# Side-chain requirements of a nanobody modelled against ribosomal protein bL21

The starting design was a 112-residue nanobody, modelled against a patch of β-strands and an adjoining loop on bacterial large ribosomal subunit protein bL21. All structures and mutational effects were computationally predicted, not measured.

Target sequence: MAKNISTMPQFDHYAIFKTGGKQYQALEGKTIAIEKLNAQQGEIVTFDTVLLRKVDNKVEIGQPYLQSTIKAIVVKHDKGPKIVVFKFKRRKKYRKKTGHRQLMTIIRVQSI

Starting nanobody sequence: EVQLVESGGGLVQAGGSLRLSCVASGITSTNNFLAWYRQPPGNERDWVATILERRTFLADSVKGRFTVSRDNAKNTLYLQMNSLEPEDTATYYCWDVLDAIWGQGTLVTVSS

Predicted starting complex, target first:
């Protein structure tokens, strides 16, 4: 079965929300990677910064936010792609070349 | 009308055990997304455990001491609490996450 053939909201059933200064599309039942949250695996997280919601061909647009909330469950925390940051600070020349990977939280959207 | 009723709370000495029950009444189909929260005196509600479908998740603070389970035939969610500590003193609530319904809570007091 082909589970990933939709590249856009397929069911007229999605929301756009903002967290960590970034916008994300929430589809019920789907996972998304967001900026790390201080929450444990299996913890329920709620987002109230909902910018747009489309359900049953009804589009609601926040001004700036809707009153609806998005509920999701934390699946795991993970590191994003490795980013090499050169910090050439000085002096002793023992470079601290650290591979920096942005910390991310994977959530699964349960309701919009 | 769906209601959640917690029971099983009481006074227990540190190191003791309690088993909490949360019984759903009313129109409740297959309840796949339930959680336990607790509210210590004078504090906010803290997540304790989630049951999602057949998977269970526990907060780090209670792992190894608490377990969560349910009996679908009885529409009952259980929280088995072992090795109780005074810091576990709280009112315990069950939460039907998708319906956004809280129980009335059951008080657990753990004495030294």
């Amino acid at each position: 079965m082909a589970k990933n053939i939709s590249t856009m909201p397929q069911f007229d059933h999605y929301a756009i929300f903002k967290t960590g200064g970034k916008q994300y599309q929430a589809l019920e039942g789907k996972t998304i990677a967001i900026e790390k949250l201080n929450a444990q695996q299996g913890e329920i997280v709620t987002f109230d910064t909902v910018l747009l919601r489309k359900v049953d061909n009804k589009v609601e647009i926040g001004q700036p936010y809707l009153q609806s909330t998005i509920k999701a469950i934390v699946v795991k925390h993970d590191k994003g792609p490795k980013i090499v940051v050169f910090k050439f600070k000085r002096r002793k020349k023992y470079r601290k070349k650290t591979g920096h990977r942005q910390l991310m939280t994977i959530i699964r959207v349960q309701s919009i | 009308e769906v209601q959640l009723v917690e029971s099983g709370g009481g006074l227990v000495q540190a190191g003791g055990s309690l088993r909490l029950s949360c019984v759903a009444s009313g129109i409740t189909s297959t309840n796949n997304f339930l959680a336990w929260y607790r509210q210590p005196p004078g504090n906010e509600r803290d997540w304790v455990a989630t049951i999602l479908e057949r998977r269970t998740f526990l907060a780090d603070s209670v792992k190894g001491r608490f377990t969560v389970s349910r009996d679908n035939a009885k529409n009952t969610l259980y929280l088995q609490m072992n090795s109780l500590e005074p810091e576990d003193t709280a009112t315990y609530y069950c939460w039907d996450v998708l319906d956004a319904i809280w129980g009335q809570g059951t008080l657990v007091t753990v004495s030294s």

Numbering runs sequentially along each chain, without an antibody scheme. The binder's Phe33, in CDR1, lay against target Ile44, Ile73 and Gln110. In CDR2, Thr50 touched target Ile44 and hydrogen-bonded to the Gly42 backbone, Leu52 rested on Ile73, and Phe57 covered Gln41, Gly42 and Ile73. In CDR3, Trp95, Val97 and Leu98 met target Lys71, Ile44 and Gln110, respectively. From the framework, Trp47 lay across target Gln40, Gly42 and Glu43, and Asp60 made a backbone hydrogen bond with Gln40. Each mutation was compared with the best design at that point, termed the parent.

## 1. Ala35→Val

Here Ala35→Val was examined, at a CDR1 position that only grazed target Ile44. Predicted binding was diminished by it, and the parent was retained. The variant could not be placed confidently on the target. Valine's two extra methyl groups may have crowded a space suited to alanine.

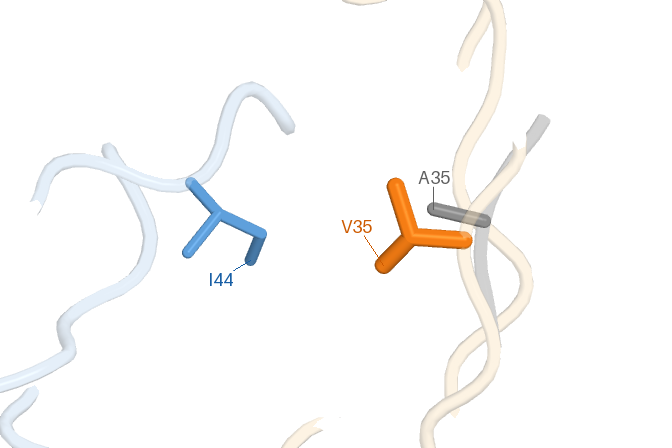
Ala35→Val beside target Ile44, with the old side chain in gray, the new one in orange and the target in blue. Throughout, dashed lines are the polar contacts of just the one model drawn; some don't hold up in repeat predictions, and the text doesn't count them.

## 2. Leu52→Asn

What was modelled in this case was Leu52→Asn, replacing the binder leucine that rested on target Ile73. It appeared to impair predicted binding severely, and no reliable pose emerged. Asparagine is close to leucine in size, but its polar amide was probably a poor partner for the hydrocarbon side chain of isoleucine.

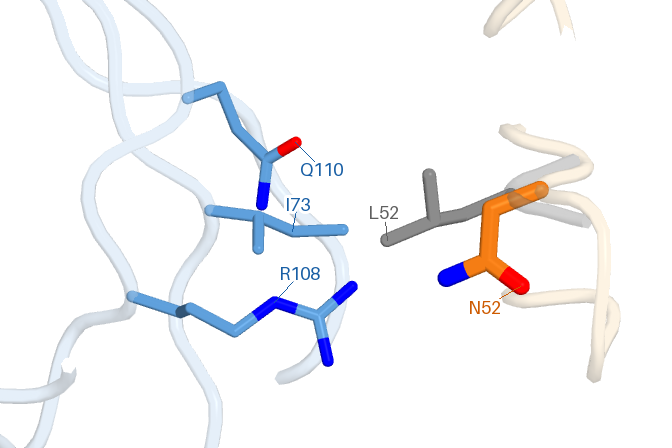
Leu52→Asn, overlaid on the parent's pose, with target Ile73, Arg108 and Gln110.

## 3. Asp99→Arg

The Asp99→Arg change reversed the charge of a CDR3 residue that had no consistent contact with the target. It seemed to help predicted binding greatly, and the variant became the parent. Arginine made no consistent contact either, so direct interactions did not explain the gain. An indirect effect on the conformation of CDR3 was one possibility.

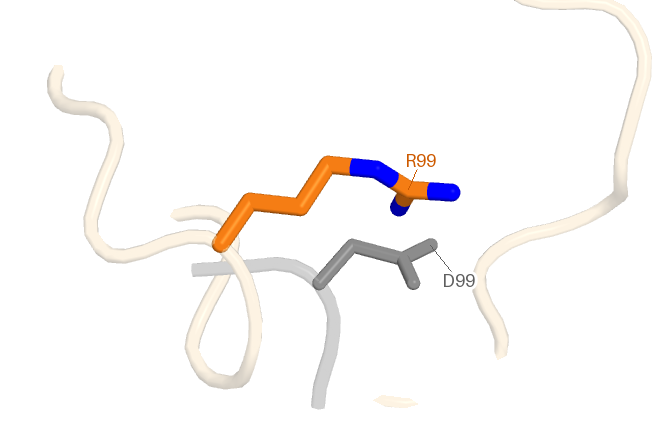
Asp99→Arg, with no target residue near enough to be drawn.

## 4. Phe57→Ile

This trial examined Phe57→Ile, at a CDR2 ring that lay against target Gly42 in the new parent. Modelled binding was reduced. Isoleucine still touched Gly42, but the nanobody adopted a different pose. Glycine leaves the backbone exposed, and a flat ring may have covered that surface better than a branched side chain could.

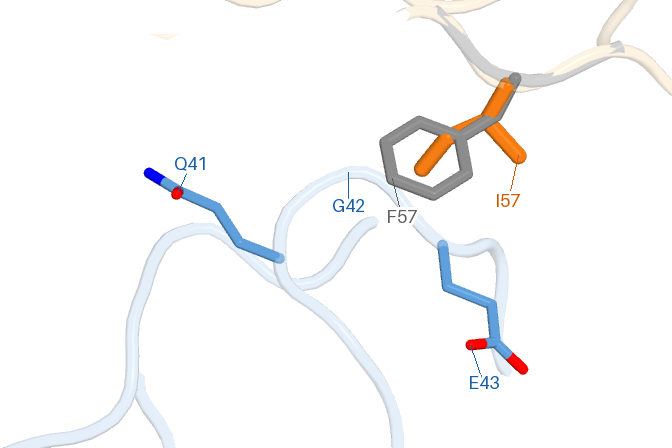
Phe57→Ile, with the parent overlaid on the new pose, beside target Gln41, Gly42 and Glu43.

## 5. Val97→Ile

In the parent, binder Val97 contacted target Ile44 and Lys71 and formed a backbone hydrogen bond with the latter. Val97→Ile was modelled, and it appeared to weaken predicted binding sharply. No dependable arrangement of the complex was found. Because isoleucine preserves valine's hydrophobicity and β-branching, the result suggested little room for even one more carbon.

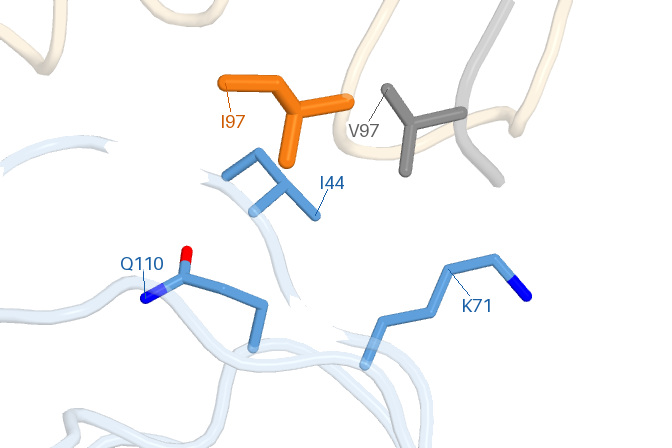
Val97→Ile with target Ile44, Lys71 and Gln110.

## 6. Phe33→Val

The Phe33→Val change removed the CDR1 ring that contacted target Ile44 and Gln110. It seemed to hurt computed binding badly and left the pose uncertain. Valine, although hydrophobic, probably lacked the reach and broad face needed to span both target residues.

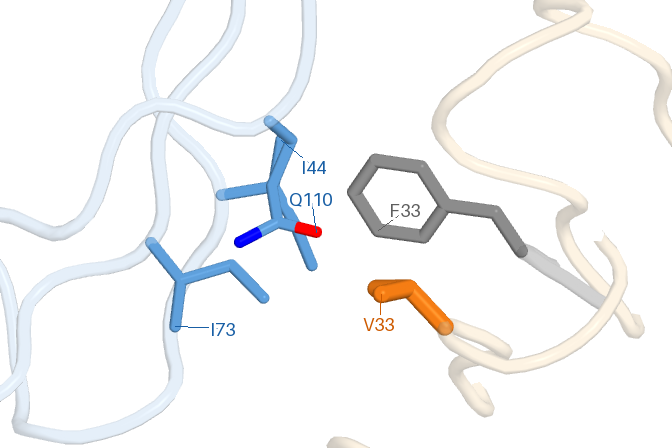
Phe33→Val with target Ile44, Ile73 and Gln110.

## 7. Thr50→Ser

Here Thr50→Ser was examined, where the binder's threonine hydrogen-bonded to the backbone of target Gly42 and leaned on Ile44. Predicted binding was greatly diminished, and the nanobody had no well-defined placement. Serine keeps the hydroxyl but lacks the methyl group, which may have both contacted Ile44 and oriented the hydroxyl toward its partner.

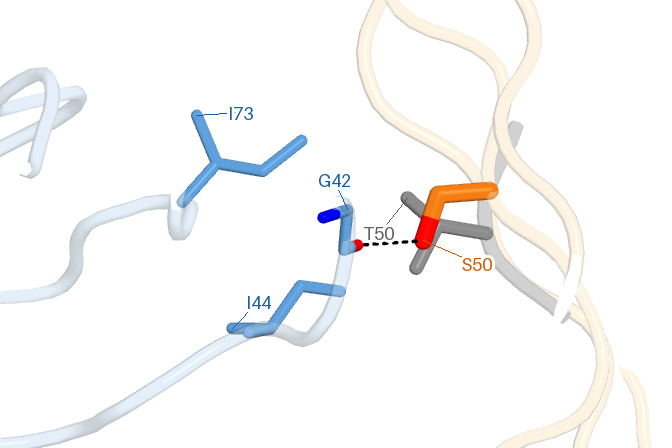
Thr50→Ser with target Gly42, Ile44 and Ile73.

## 8. Ala35→Gln

The mutation modelled next was Ala35→Gln, at the binder's marginal contact with target Ile44. It appeared to impair predicted binding heavily, with no trustworthy pose. A long polar side chain may have been hard to accommodate beside the isoleucine, where its amide could lose water without gaining a hydrogen-bonding partner.

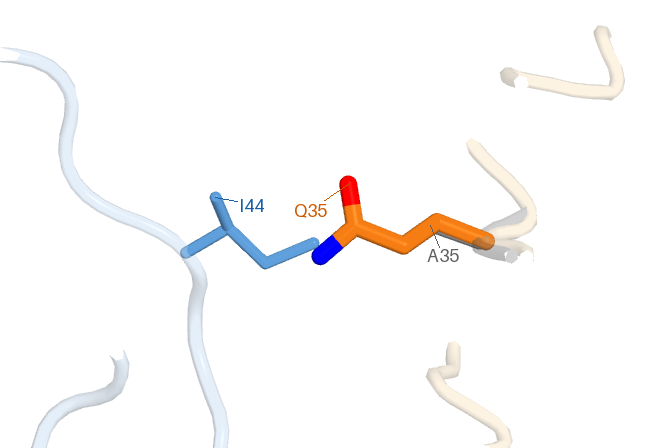
Ala35→Gln, overlaid on the parent's pose, with target Ile44.

## 9. Val97→Thr

The Val97→Thr change exchanged a methyl for a hydroxyl in the CDR3 residue lying against target Ile44 and Lys71. It seemed to hurt modelled binding greatly, and new contacts could not be assigned with confidence. Threonine has nearly the shape of valine, which implied that nonpolar character mattered here as well as size.

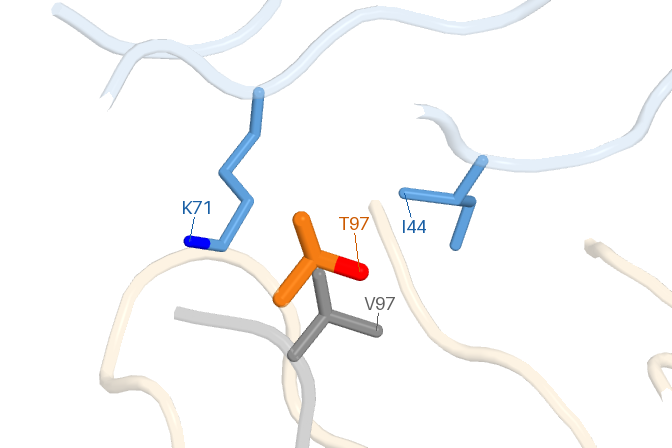
Val97→Thr with target Ile44 and Lys71.

## 10. Phe33→Trp

This trial examined Phe33→Trp, enlarging the binder ring that met target Ile44 and Gln110. Computed binding was much reduced, and no convincing pose was obtained. Aromatic character alone was apparently insufficient, perhaps because the larger indole could not fit where the phenyl ring had sat.

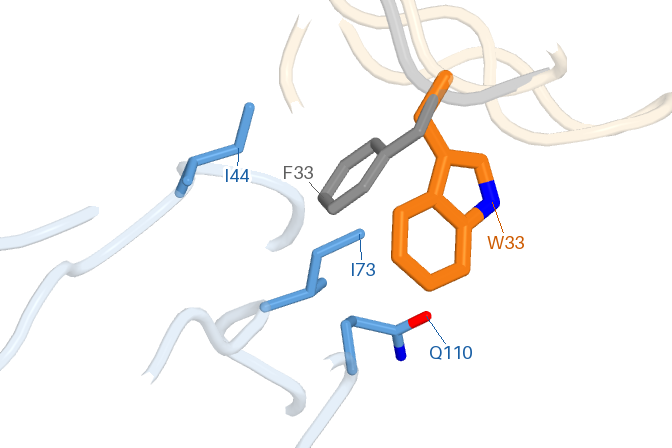
Phe33→Trp, overlaid on the parent's pose, with target Ile44, Ile73 and Gln110.

## 11. Thr50→Arg

What was modelled here was Thr50→Arg, at the CDR2 residue that engaged the target's Gly42 backbone and Ile44 side chain. It appeared to damage predicted binding severely, leaving the binder's position unresolved. Arginine can donate hydrogen bonds, but its long, charged side chain was unlikely to reproduce threonine's close approach to the backbone.

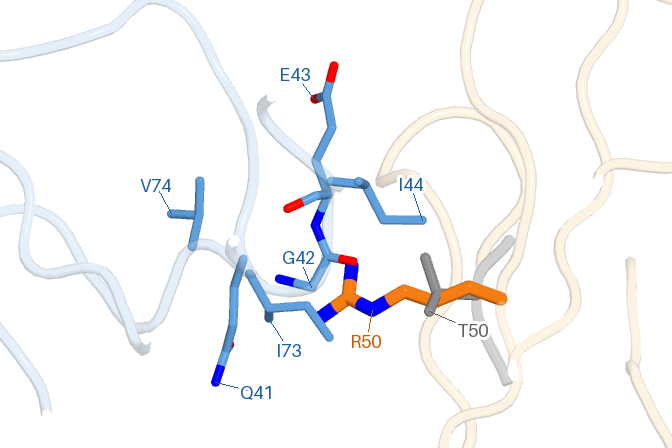
Thr50→Arg, overlaid on the parent's pose, with target residues including Gly42, Glu43, Ile44 and Ile73.

## 12. Ala35→Val

The Ala35→Val change was repeated on the parent carrying Arg99, in which the binder's alanine still only brushed target Ile44. It seemed to hurt predicted binding greatly, again without a reliable pose. A loss in both backgrounds supported the inference that space at this position was limited.

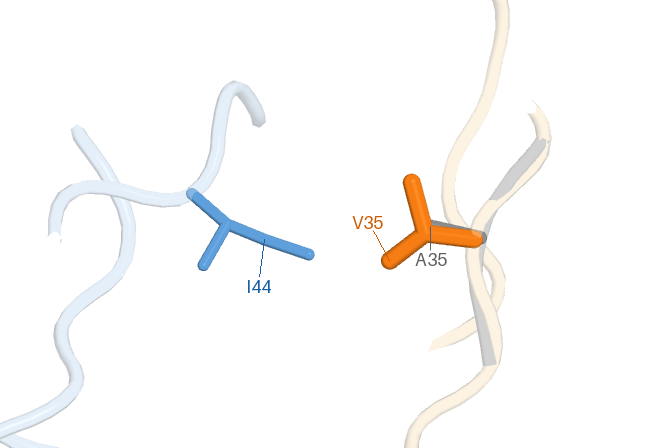
Ala35→Val, overlaid on the parent's pose, with target Ile44.

## 13. Phe33→Ala

Here Phe33→Ala was examined, cutting the binder side chain that touched target Ile44 and Gln110 down to a methyl group. Modelled binding was strongly diminished. Alanine contacted target Ile73, while binder Tyr37 gained a contact with Ile44 and binder Val97 one with Gln110. The interface seemed to rearrange around the vacancy without making up for the missing ring.

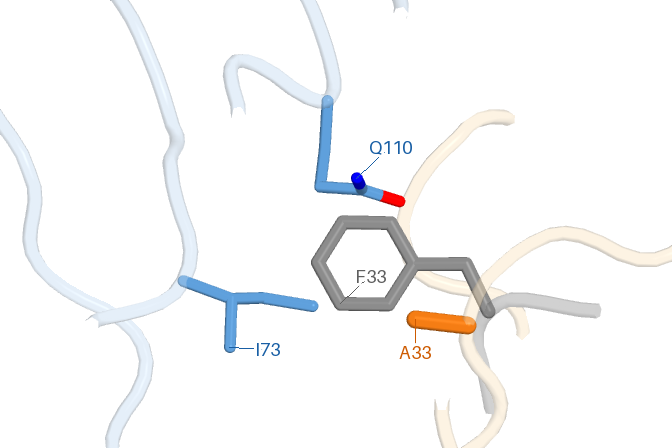
Phe33→Ala, with the parent overlaid on the new pose, beside target Ile73 and Gln110.

## 14. Leu52→Glu

In this case Leu52→Glu was modelled, placing a charge where the binder's leucine contacted target Ile73 and Gln110. It appeared to impair predicted binding. Glutamate kept the Ile73 contact, formed a salt bridge with target Arg108 and hydrogen-bonded to Gln110, but binder Phe33 lost its contact with Ile44. The new polar interactions probably did not repay the disturbed packing and the cost of holding a carboxylate beside a nonpolar surface.

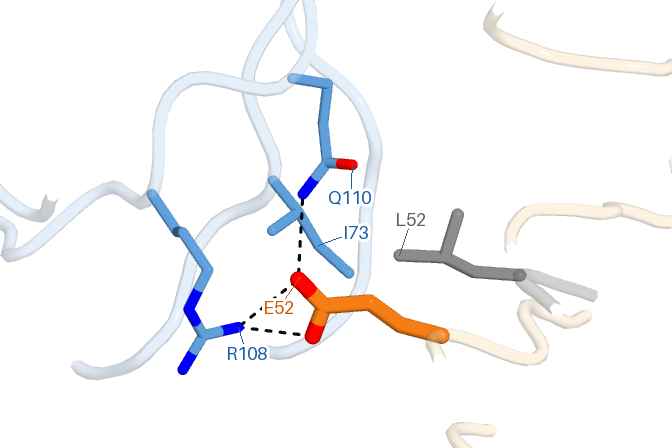
Leu52→Glu with target Ile73, Arg108 and Gln110.

## 15. Val97→Gln

The Val97→Gln change put a longer, amide-bearing side chain at the binder's contact with target Ile44 and Lys71. It seemed to hurt computed binding severely, and the variant could not be positioned with any certainty. Glutamine added both bulk and polarity, each of which had seemed unfavorable here on its own.

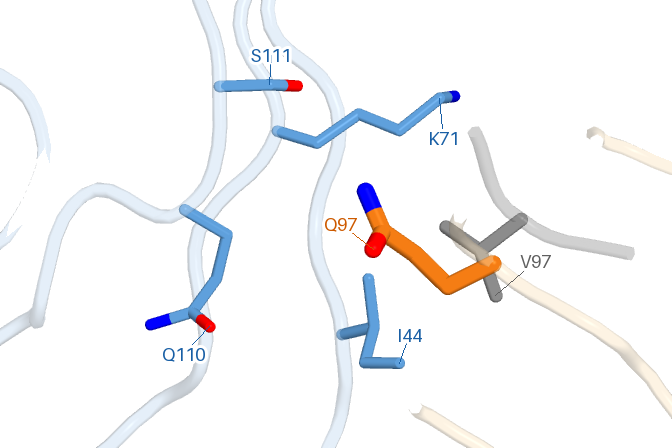
Val97→Gln with target Ile44, Lys71, Gln110 and Ser111.

## 16. Ala100→Asp

This trial examined Ala100→Asp, at a CDR3 position with no persistent target contact. Predicted binding was enhanced by it, and the variant, which retained Arg99, became the parent. The aspartate formed a salt bridge with target Lys71. The gain plausibly came from pairing the lysine's charged tip without giving up an existing side-chain contact.

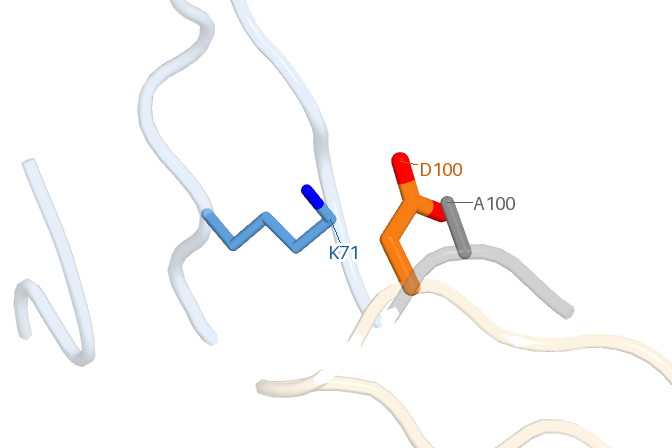
Ala100→Asp with target Lys71.

## 17. Val97→Leu

Val97→Leu was modelled on the new parent, where the binder's valine still lay against target Ile44 and Lys71. It appeared to impair predicted binding greatly, and no credible pose resulted. Leucine is one carbon larger and branches farther from the backbone, so it probably could not match valine's compact fit.

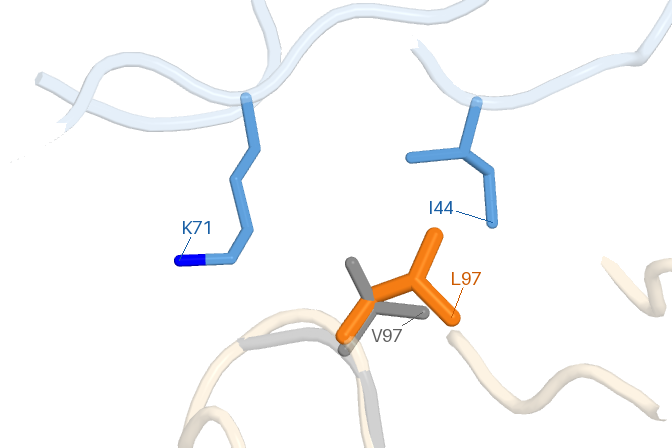
Val97→Leu, overlaid on the parent's pose, with target Ile44 and Lys71.

## The resulting design and the target's preferences

The best design carried Asp99→Arg/Ala100→Asp. It was predicted to bind far better than the starting nanobody, although its interface was modelled with only moderate confidence.

Final nanobody sequence: EVQLVESGGGLVQAGGSLRLSCVASGITSTNNFLAWYRQPPGNERDWVATILERRTFLADSVKGRFTVSRDNAKNTLYLQMNSLEPEDTATYYCWDVLRDIWGQGTLVTVSS

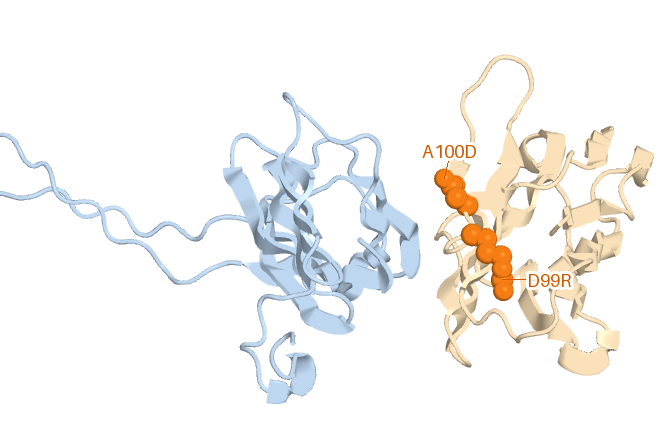
The whole final complex, with the target in pale blue, the binder in pale orange and the Asp99→Arg/Ala100→Asp side chains as orange spheres.

The predictions favored a closely fitted, largely nonpolar surface over target Ile44 and Ile73. On the binder, this meant phenylalanine at position 33, leucine at 52 and valine at 97, with a small alanine at 35. Around target Gly42, they favored threonine at binder position 50, offering both a hydroxyl and a methyl, and a phenyl ring over isoleucine at 57. Binder Trp47, Asp60, Trp95 and Leu98 also formed part of the interface but were never varied, so their requirements remained unknown.

Both predicted gains arose at CDR3 positions that had lacked a consistent target contact. Aspartate was preferred at 100, within reach of target Lys71, and arginine over aspartate at 99, for reasons the contacts did not reveal. The predictions argued against enlarging binder residues 35 or 97, resizing 33 or 50 in either direction, and introducing polarity at 52 or 97, even where a salt bridge resulted. Overall, they favored preserving the fit around the target's two isoleucines and adding a complementary charge at its edge.